Researcher: The target is an HD domain-containing protein from a marine sediment metagenome, possibly just one domain of it.

Target: MTKRDFIRMAKWISENTSADEEWAHIRASHIKFVCHIAEEAEKLQGNRKVFEKELFLRAIVHYDKERKTEK

Starting design, a 94-residue minibinder: DDLAELERLKREAAEVMQDLQEASDRLAAEFIEALREHAAQGGDEDETDALVAAAFDEFFEIMGRLYRRLRRLLRQIRRIRRRRRRRRRRRRRQ

The two are predicted to dock like this:
């Protein structure tokens, strides 16, 4: 599992959901999907650790802010 | 009746939001099983990386279709709300 894949997913989640109360549950489900896949892939890849949940969440917030500042 | 149509569209939008969550859960389970089967067959790290990339691509495709449906429903809801506001303004002027 690569860092590029996490960045693609963080951007996609930011573009398609928001942190608003109505969307928070859906965003959480997509984050859960990524975490489940990353956890399993890293078990299978031994000592390779690429995914950090905190960094992934920060990436989502980064893309949220980037869209606001480009207006 | 605009109110009845609005309530129906909101219910349909909630159903699509539920479908997004259920599809996400289903896809995670399917991809985890695929990853485990690949590892049991002796797959290496590059093959695991390829499976994850494919899983994300499929996730984007499936969820994209559901989000397009949701956006269509939200546009319809906004159209009805605008129509109701215009009707309220006309009644208040009489």

What is the site like?

Modeller: It is mostly helical. The binder lays two helices across the target's hydrophobic M9, W12, W23, I26, F33 and I37, with charged R8, E40 and R48 nearby. Every structure and binding outcome here comes from computation, not experiment.

Researcher: The starting design is our reference, the best so far. What does L35K/T48S do to it?

Modeller: Predicted affinity is much lower. In the binder's first helix, residue 35 shifts from the target's E40 to L44 and Q45, while in the second, the smaller S48 loses the target's A41. The binder's R36 also loses its salt bridge to E40. Either mutation could be responsible.

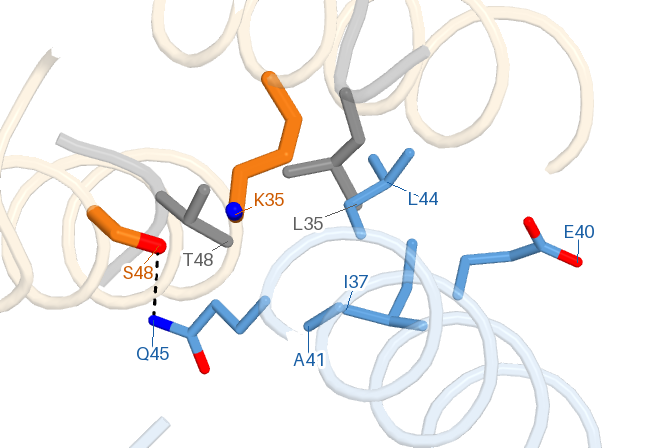
L35K/T48S near the target's E40, A41, L44 and Q45, with old side chains gray, new ones orange and target residues blue. Each close-up shows one of several predicted models, with close polar atoms joined by dashes; the text goes by what most predictions agree on, which may be fewer bonds.

Researcher: And L27A/L35Y/A55G?

Modeller: That is expected to hurt badly. The binder's Y35 reaches the target's L44 and hydrogen-bonds to the backbone of A41, but shortening residues 27 and 55 removes their contact with the target's F33. Exposing that ring may be costly, and glycine tends to destabilize helices.

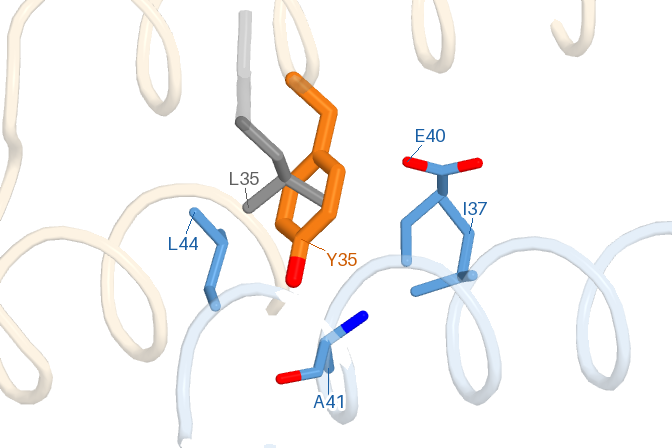
L35Y beside the target's I37, E40, A41 and L44.

Researcher: What about L35Q alone?

Modeller: It is predicted to weaken binding. Glutamine still touches the target's E40 and adds hydrogen bonds to the backbone of I37 and A41. Helical backbone groups usually have partners already, so those bonds may not repay the loss of a nonpolar leucine.

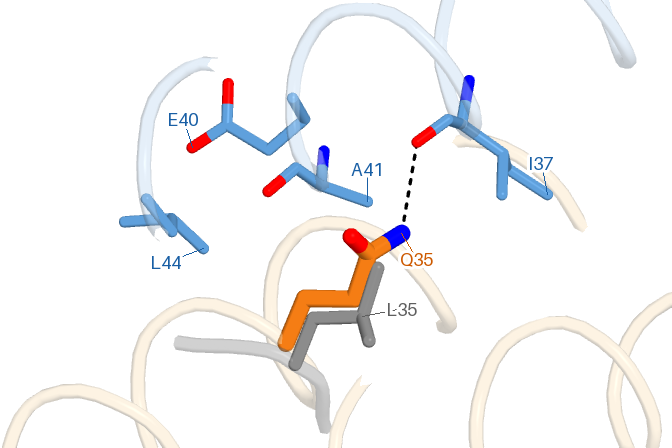
L35Q with the target's I37, E40, A41 and L44.

Researcher: How does L27F/A53N fare?

Modeller: It is far less likely to bind, by the model. In the reference, the binder's L27 rests against the target's F33, and A53 grazes D5 and R8. The variant has no reliable predicted placement, so contacts cannot explain the result.

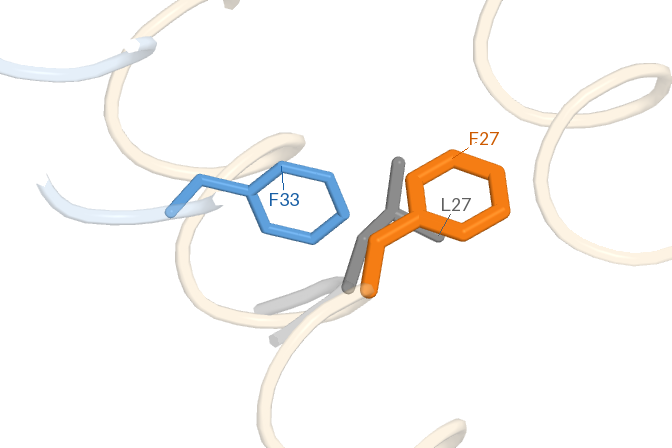
L27F and the target's F33.

Researcher: Next is I32V/Y67F/L70E.

Modeller: The trio is predicted to be very damaging. The binder's V32 keeps its contacts with the target's H36 and E40. Without a hydroxyl, binder residue 67 loses its hydrogen bond to the target's H30, and it also leaves W12. The binder's E70 puts a charge against the target's W23, where leucine sat. Both of these changes are plausible costs.

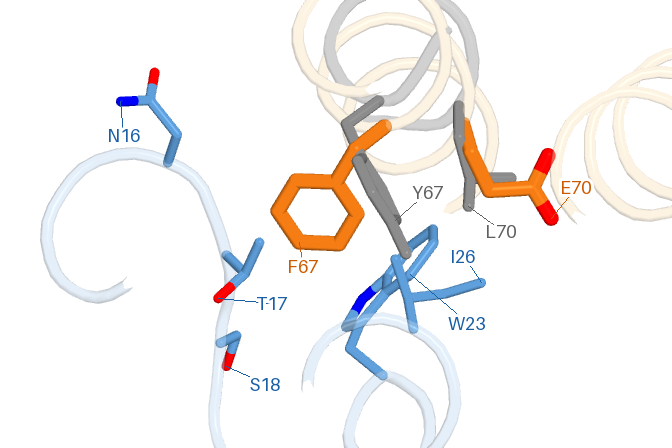
Y67F/L70E near the target's N16, T17, W23 and I26, with the old binder laid onto the new pose.

Researcher: What happens with F56M?

Modeller: Predicted affinity falls. From the binder's second helix, phenylalanine spans the target's M1, D5, M9, F33 and I37. Methionine keeps M1, D5 and M9 but loses F33 and I37, which suggests that a broad, rigid ring bridges this surface better than a flexible chain.

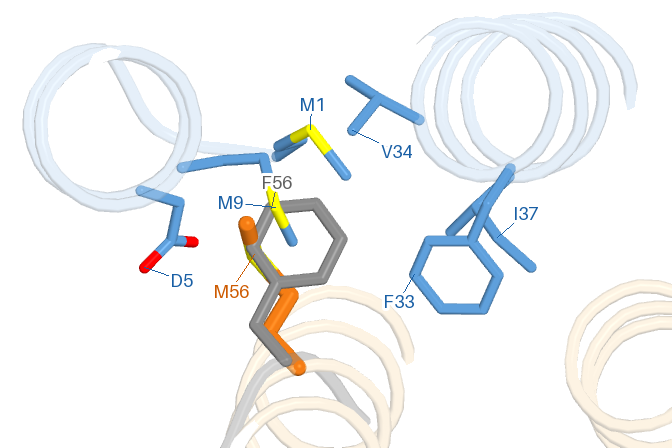
F56M among the target's M1, D5, M9, F33 and I37.

Researcher: And L74W, farther along that helix?

Modeller: It is predicted to be tolerated, with little change, so the reference stays. Leucine makes no lasting target contact, whereas tryptophan reaches E22 and W23. Meanwhile the binder's F31 loses the target's F33 and I37, perhaps cancelling the gain.

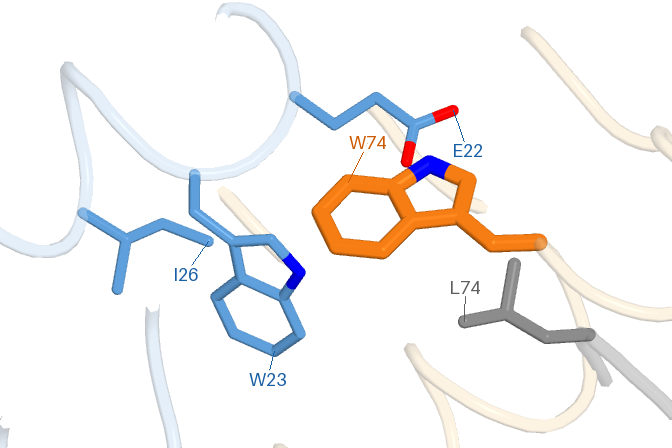
L74W next to the target's E22, W23 and I26.

Researcher: What does M17F/R36M/A53L give?

Modeller: A design much less likely to bind, by the model. The binder's F17 adds the target's W23 and H25 to its I26 contact, and L53 meets the target's M1 and D5. However, the binder's M36 cannot form arginine's salt bridge with the target's E40. That loss may matter, though the trial doesn't isolate it.

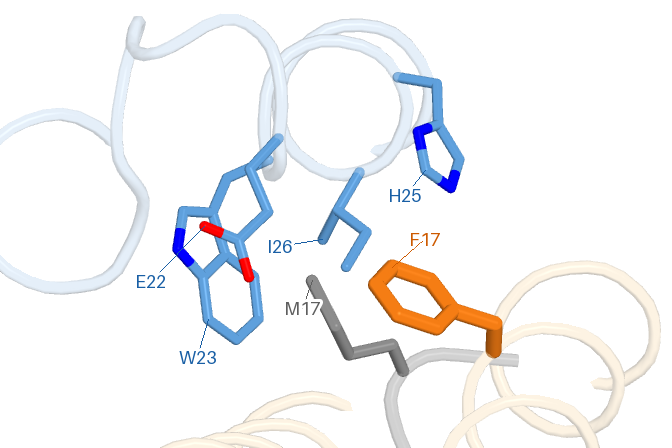
M17F by the target's E22, W23, H25 and I26.

Researcher: How about F56W/Y67I?

Modeller: The pair is expected to hurt severely. The binder's W56 trades the target's D5 for V34. Its I67 stays against the target's W12, N16 and W23 but cannot hydrogen-bond to H30. As with Y67F, that missing bond is a suspect, as is tryptophan's bulk here.

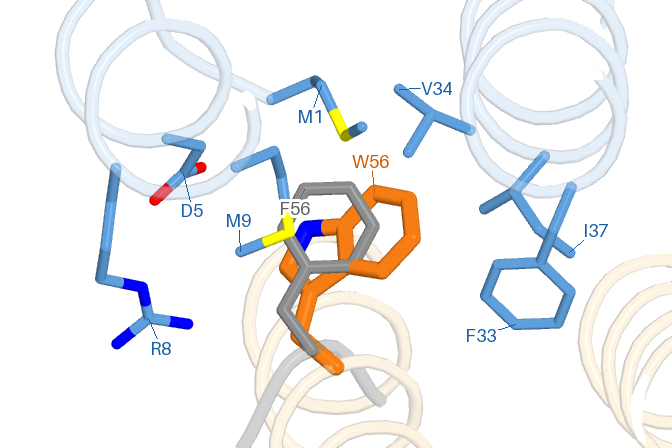
F56W amid the target's M1, D5, M9, F33, V34 and I37.

Researcher: And M17L/F56W?

Modeller: This is predicted to weaken binding sharply. The binder's original M17 touches the target's I26, and F56 lies between M9 and F33, but the variant's position is too uncertain to read new contacts. F56W is common to this trial and the previous one, which casts suspicion on it without proof.

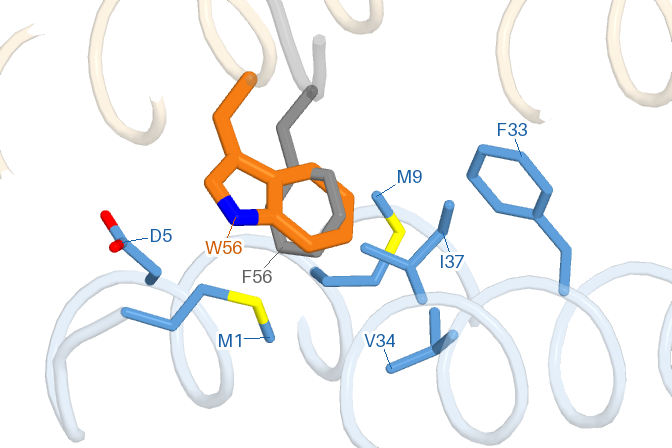
F56W shown with the target's M1, M9, F33 and I37.

Researcher: What about T48Q?

Modeller: It is expected to help, and it becomes the reference. Like threonine, glutamine touches the target's A41 and Q45, and its longer side chain also hydrogen-bonds to the A41 backbone. That may be the benefit, although L35Q shows that such a bond is no guarantee. The gain comes despite the binder's D49 losing its hydrogen bond to the target's Q45 and its salt bridge to R48.

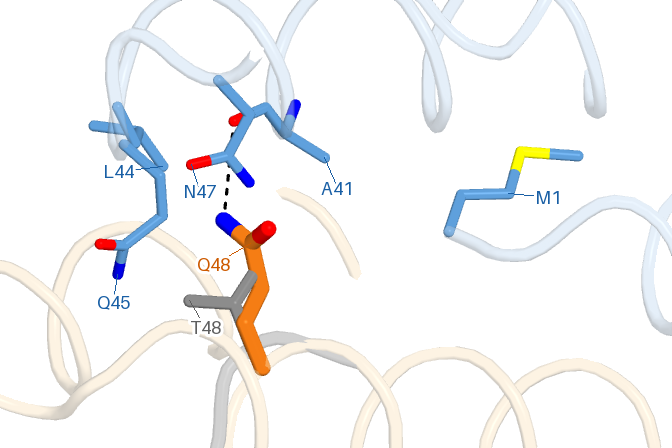
T48Q near the target's A41, L44 and Q45.

Researcher: With Q48 in the binder, what does F56Y/F59R/M63S do?

Modeller: Predicted affinity drops steeply. The binder's Y56 hydrogen-bonds to the backbone of the target's V34 but leaves M1 and D5. Its R59 bonds to the target's S29 while giving up M9 and W12, and its S63 only brushes W12 and H30. Polar groups probably cover this hydrophobic center poorly.

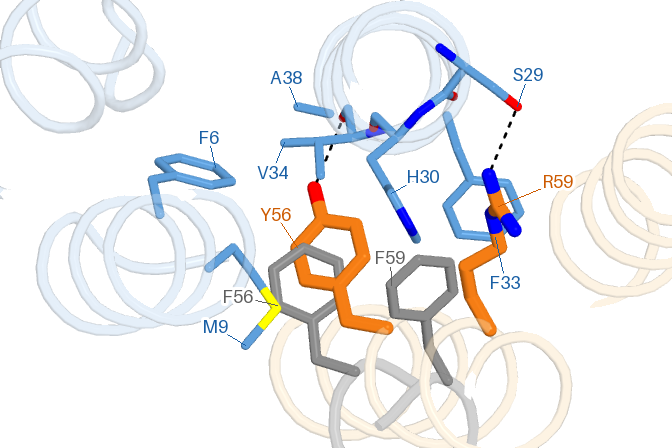
F56Y/F59R with the target's M9, S29, H30, F33 and V34.

Researcher: And F60L?

Modeller: Predicted affinity is essentially unchanged, and the mutation is not kept. Leucine holds on to the target's M9 and W12 and loses R8. An aromatic ring appears dispensable at this binder position.

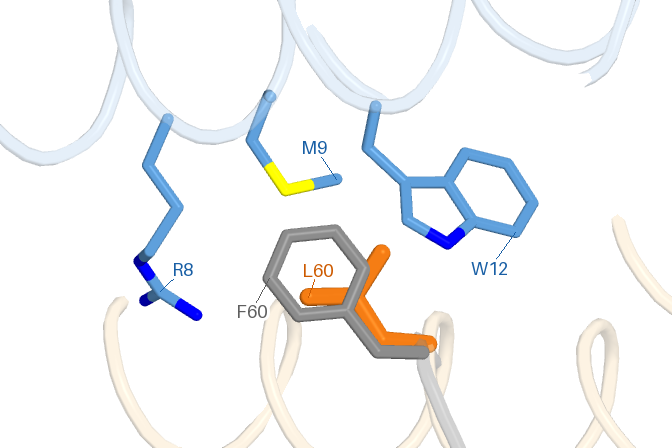
F60L facing the target's R8, M9 and W12.

Researcher: What comes of E45D/Q48T/F60A?

Modeller: The combination is predicted to be advantageous and becomes the reference. The binder's D45 sits closer to the target than glutamate did, touching Q45 and R48 and bonding to Q45 through its backbone. Restoring the binder's T48 gives up the hydrogen bond to the target's A41, while the binder's D49 regains its bonds to the target's Q45 and R48. The binder's A60 retains only the target's W12. The recovered polar network may outweigh the lost packing, but no single mutation can take the credit.

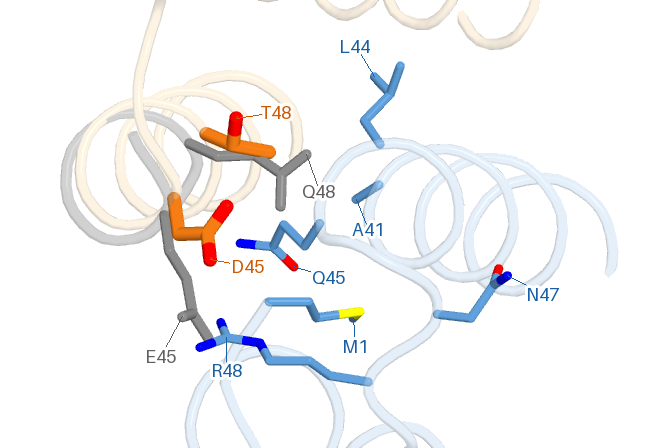
E45D/Q48T near the target's A41, Q45, N47 and R48.

Researcher: From there, what about Y67H/L74F?

Modeller: It is more likely to bind, by the model, and both mutations carry forward. The binder's H67 preserves tyrosine's contacts with the target's W12, N16 and W23 and its hydrogen bond to H30, then adds a bond to the N16 backbone. The binder's F74 reaches the target's E22 and W23, which leucine did not. A compact polar ring seems to suit this partly polar pocket, though the two contributions cannot be separated.

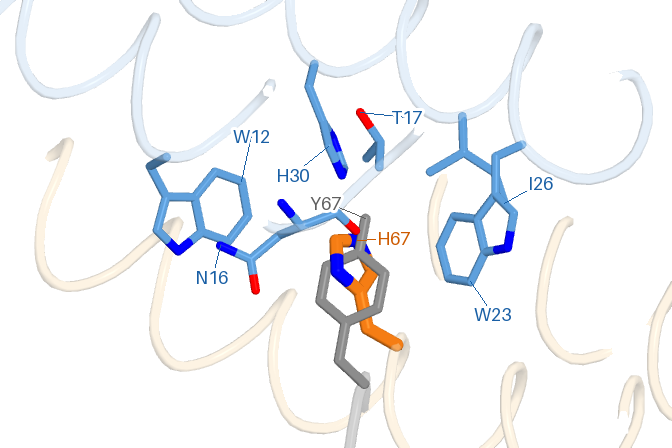
Y67H among the target's W12, N16, W23 and H30.

Researcher: And I32F/A53S/L70F?

Modeller: These are predicted to be tolerated without a clear gain, so the reference stands. The binder's S53 hydrogen-bonds to the target's R8, and its F70 extends from W23 to E22 and I26. Against that, its F32 loses the target's I37, and the salt bridge from the binder's R36 to E40 disappears. The changes may simply balance.

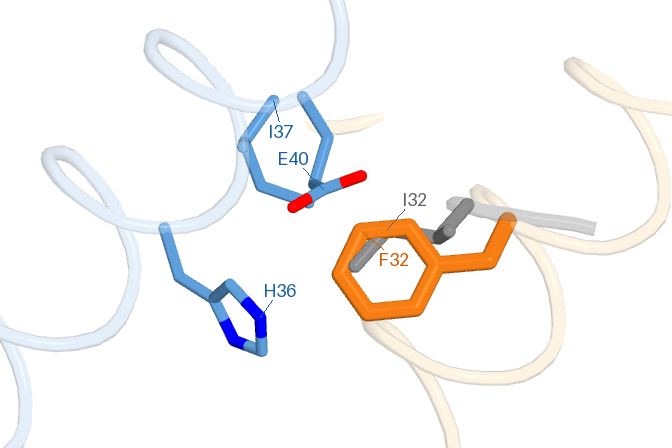
I32F alongside the target's H36, I37 and E40.

Researcher: Which design is best overall?

Modeller: The one carrying E45D/F60A/Y67H/L74F. Its modelled interface is confident, and its predicted affinity is far higher than the starting design's.

Final design: DDLAELERLKREAAEVMQDLQEASDRLAAEFIEALREHAAQGGDDDETDALVAAAFDEFAEIMGRLHRRLRRLFRQIRRIRRRRRRRRRRRRRQ

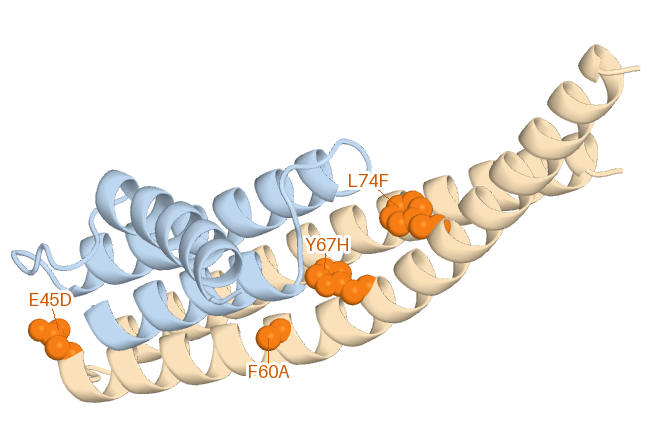
The final complex, with the target pale blue, the binder pale orange and side chains that differ from the start as orange spheres.

Researcher: So what does this target want from a binder?

Modeller: The predictions favor a hydrophobic center, with the binder's F31, F56, F59 and M63 together covering the target's M9, W12, F33 and I37. Phenylalanine fares best of the residues tried at binder position 56, and leucine at 35, whereas 60 can be smaller.

Toward the target's W23, they favor a ring at binder position 67 that can hydrogen-bond to the target's H30, with hydrophobic residues at 70 and 74. Histidine at 67 with phenylalanine at 74 is the best pairing seen. Around the edges, the best design has complementary charges: the binder's D45 and D49 lie near the target's R48, while its R36, D57 and R78 pair with the target's E40, R8 and E22, respectively.

The predictions argue against polar replacements in the center or at binder position 35, and against stripping contacts from the target's F33, though much of that evidence comes from combined mutations. Extra contacts or hydrogen bonds alone are not enough to raise predicted affinity.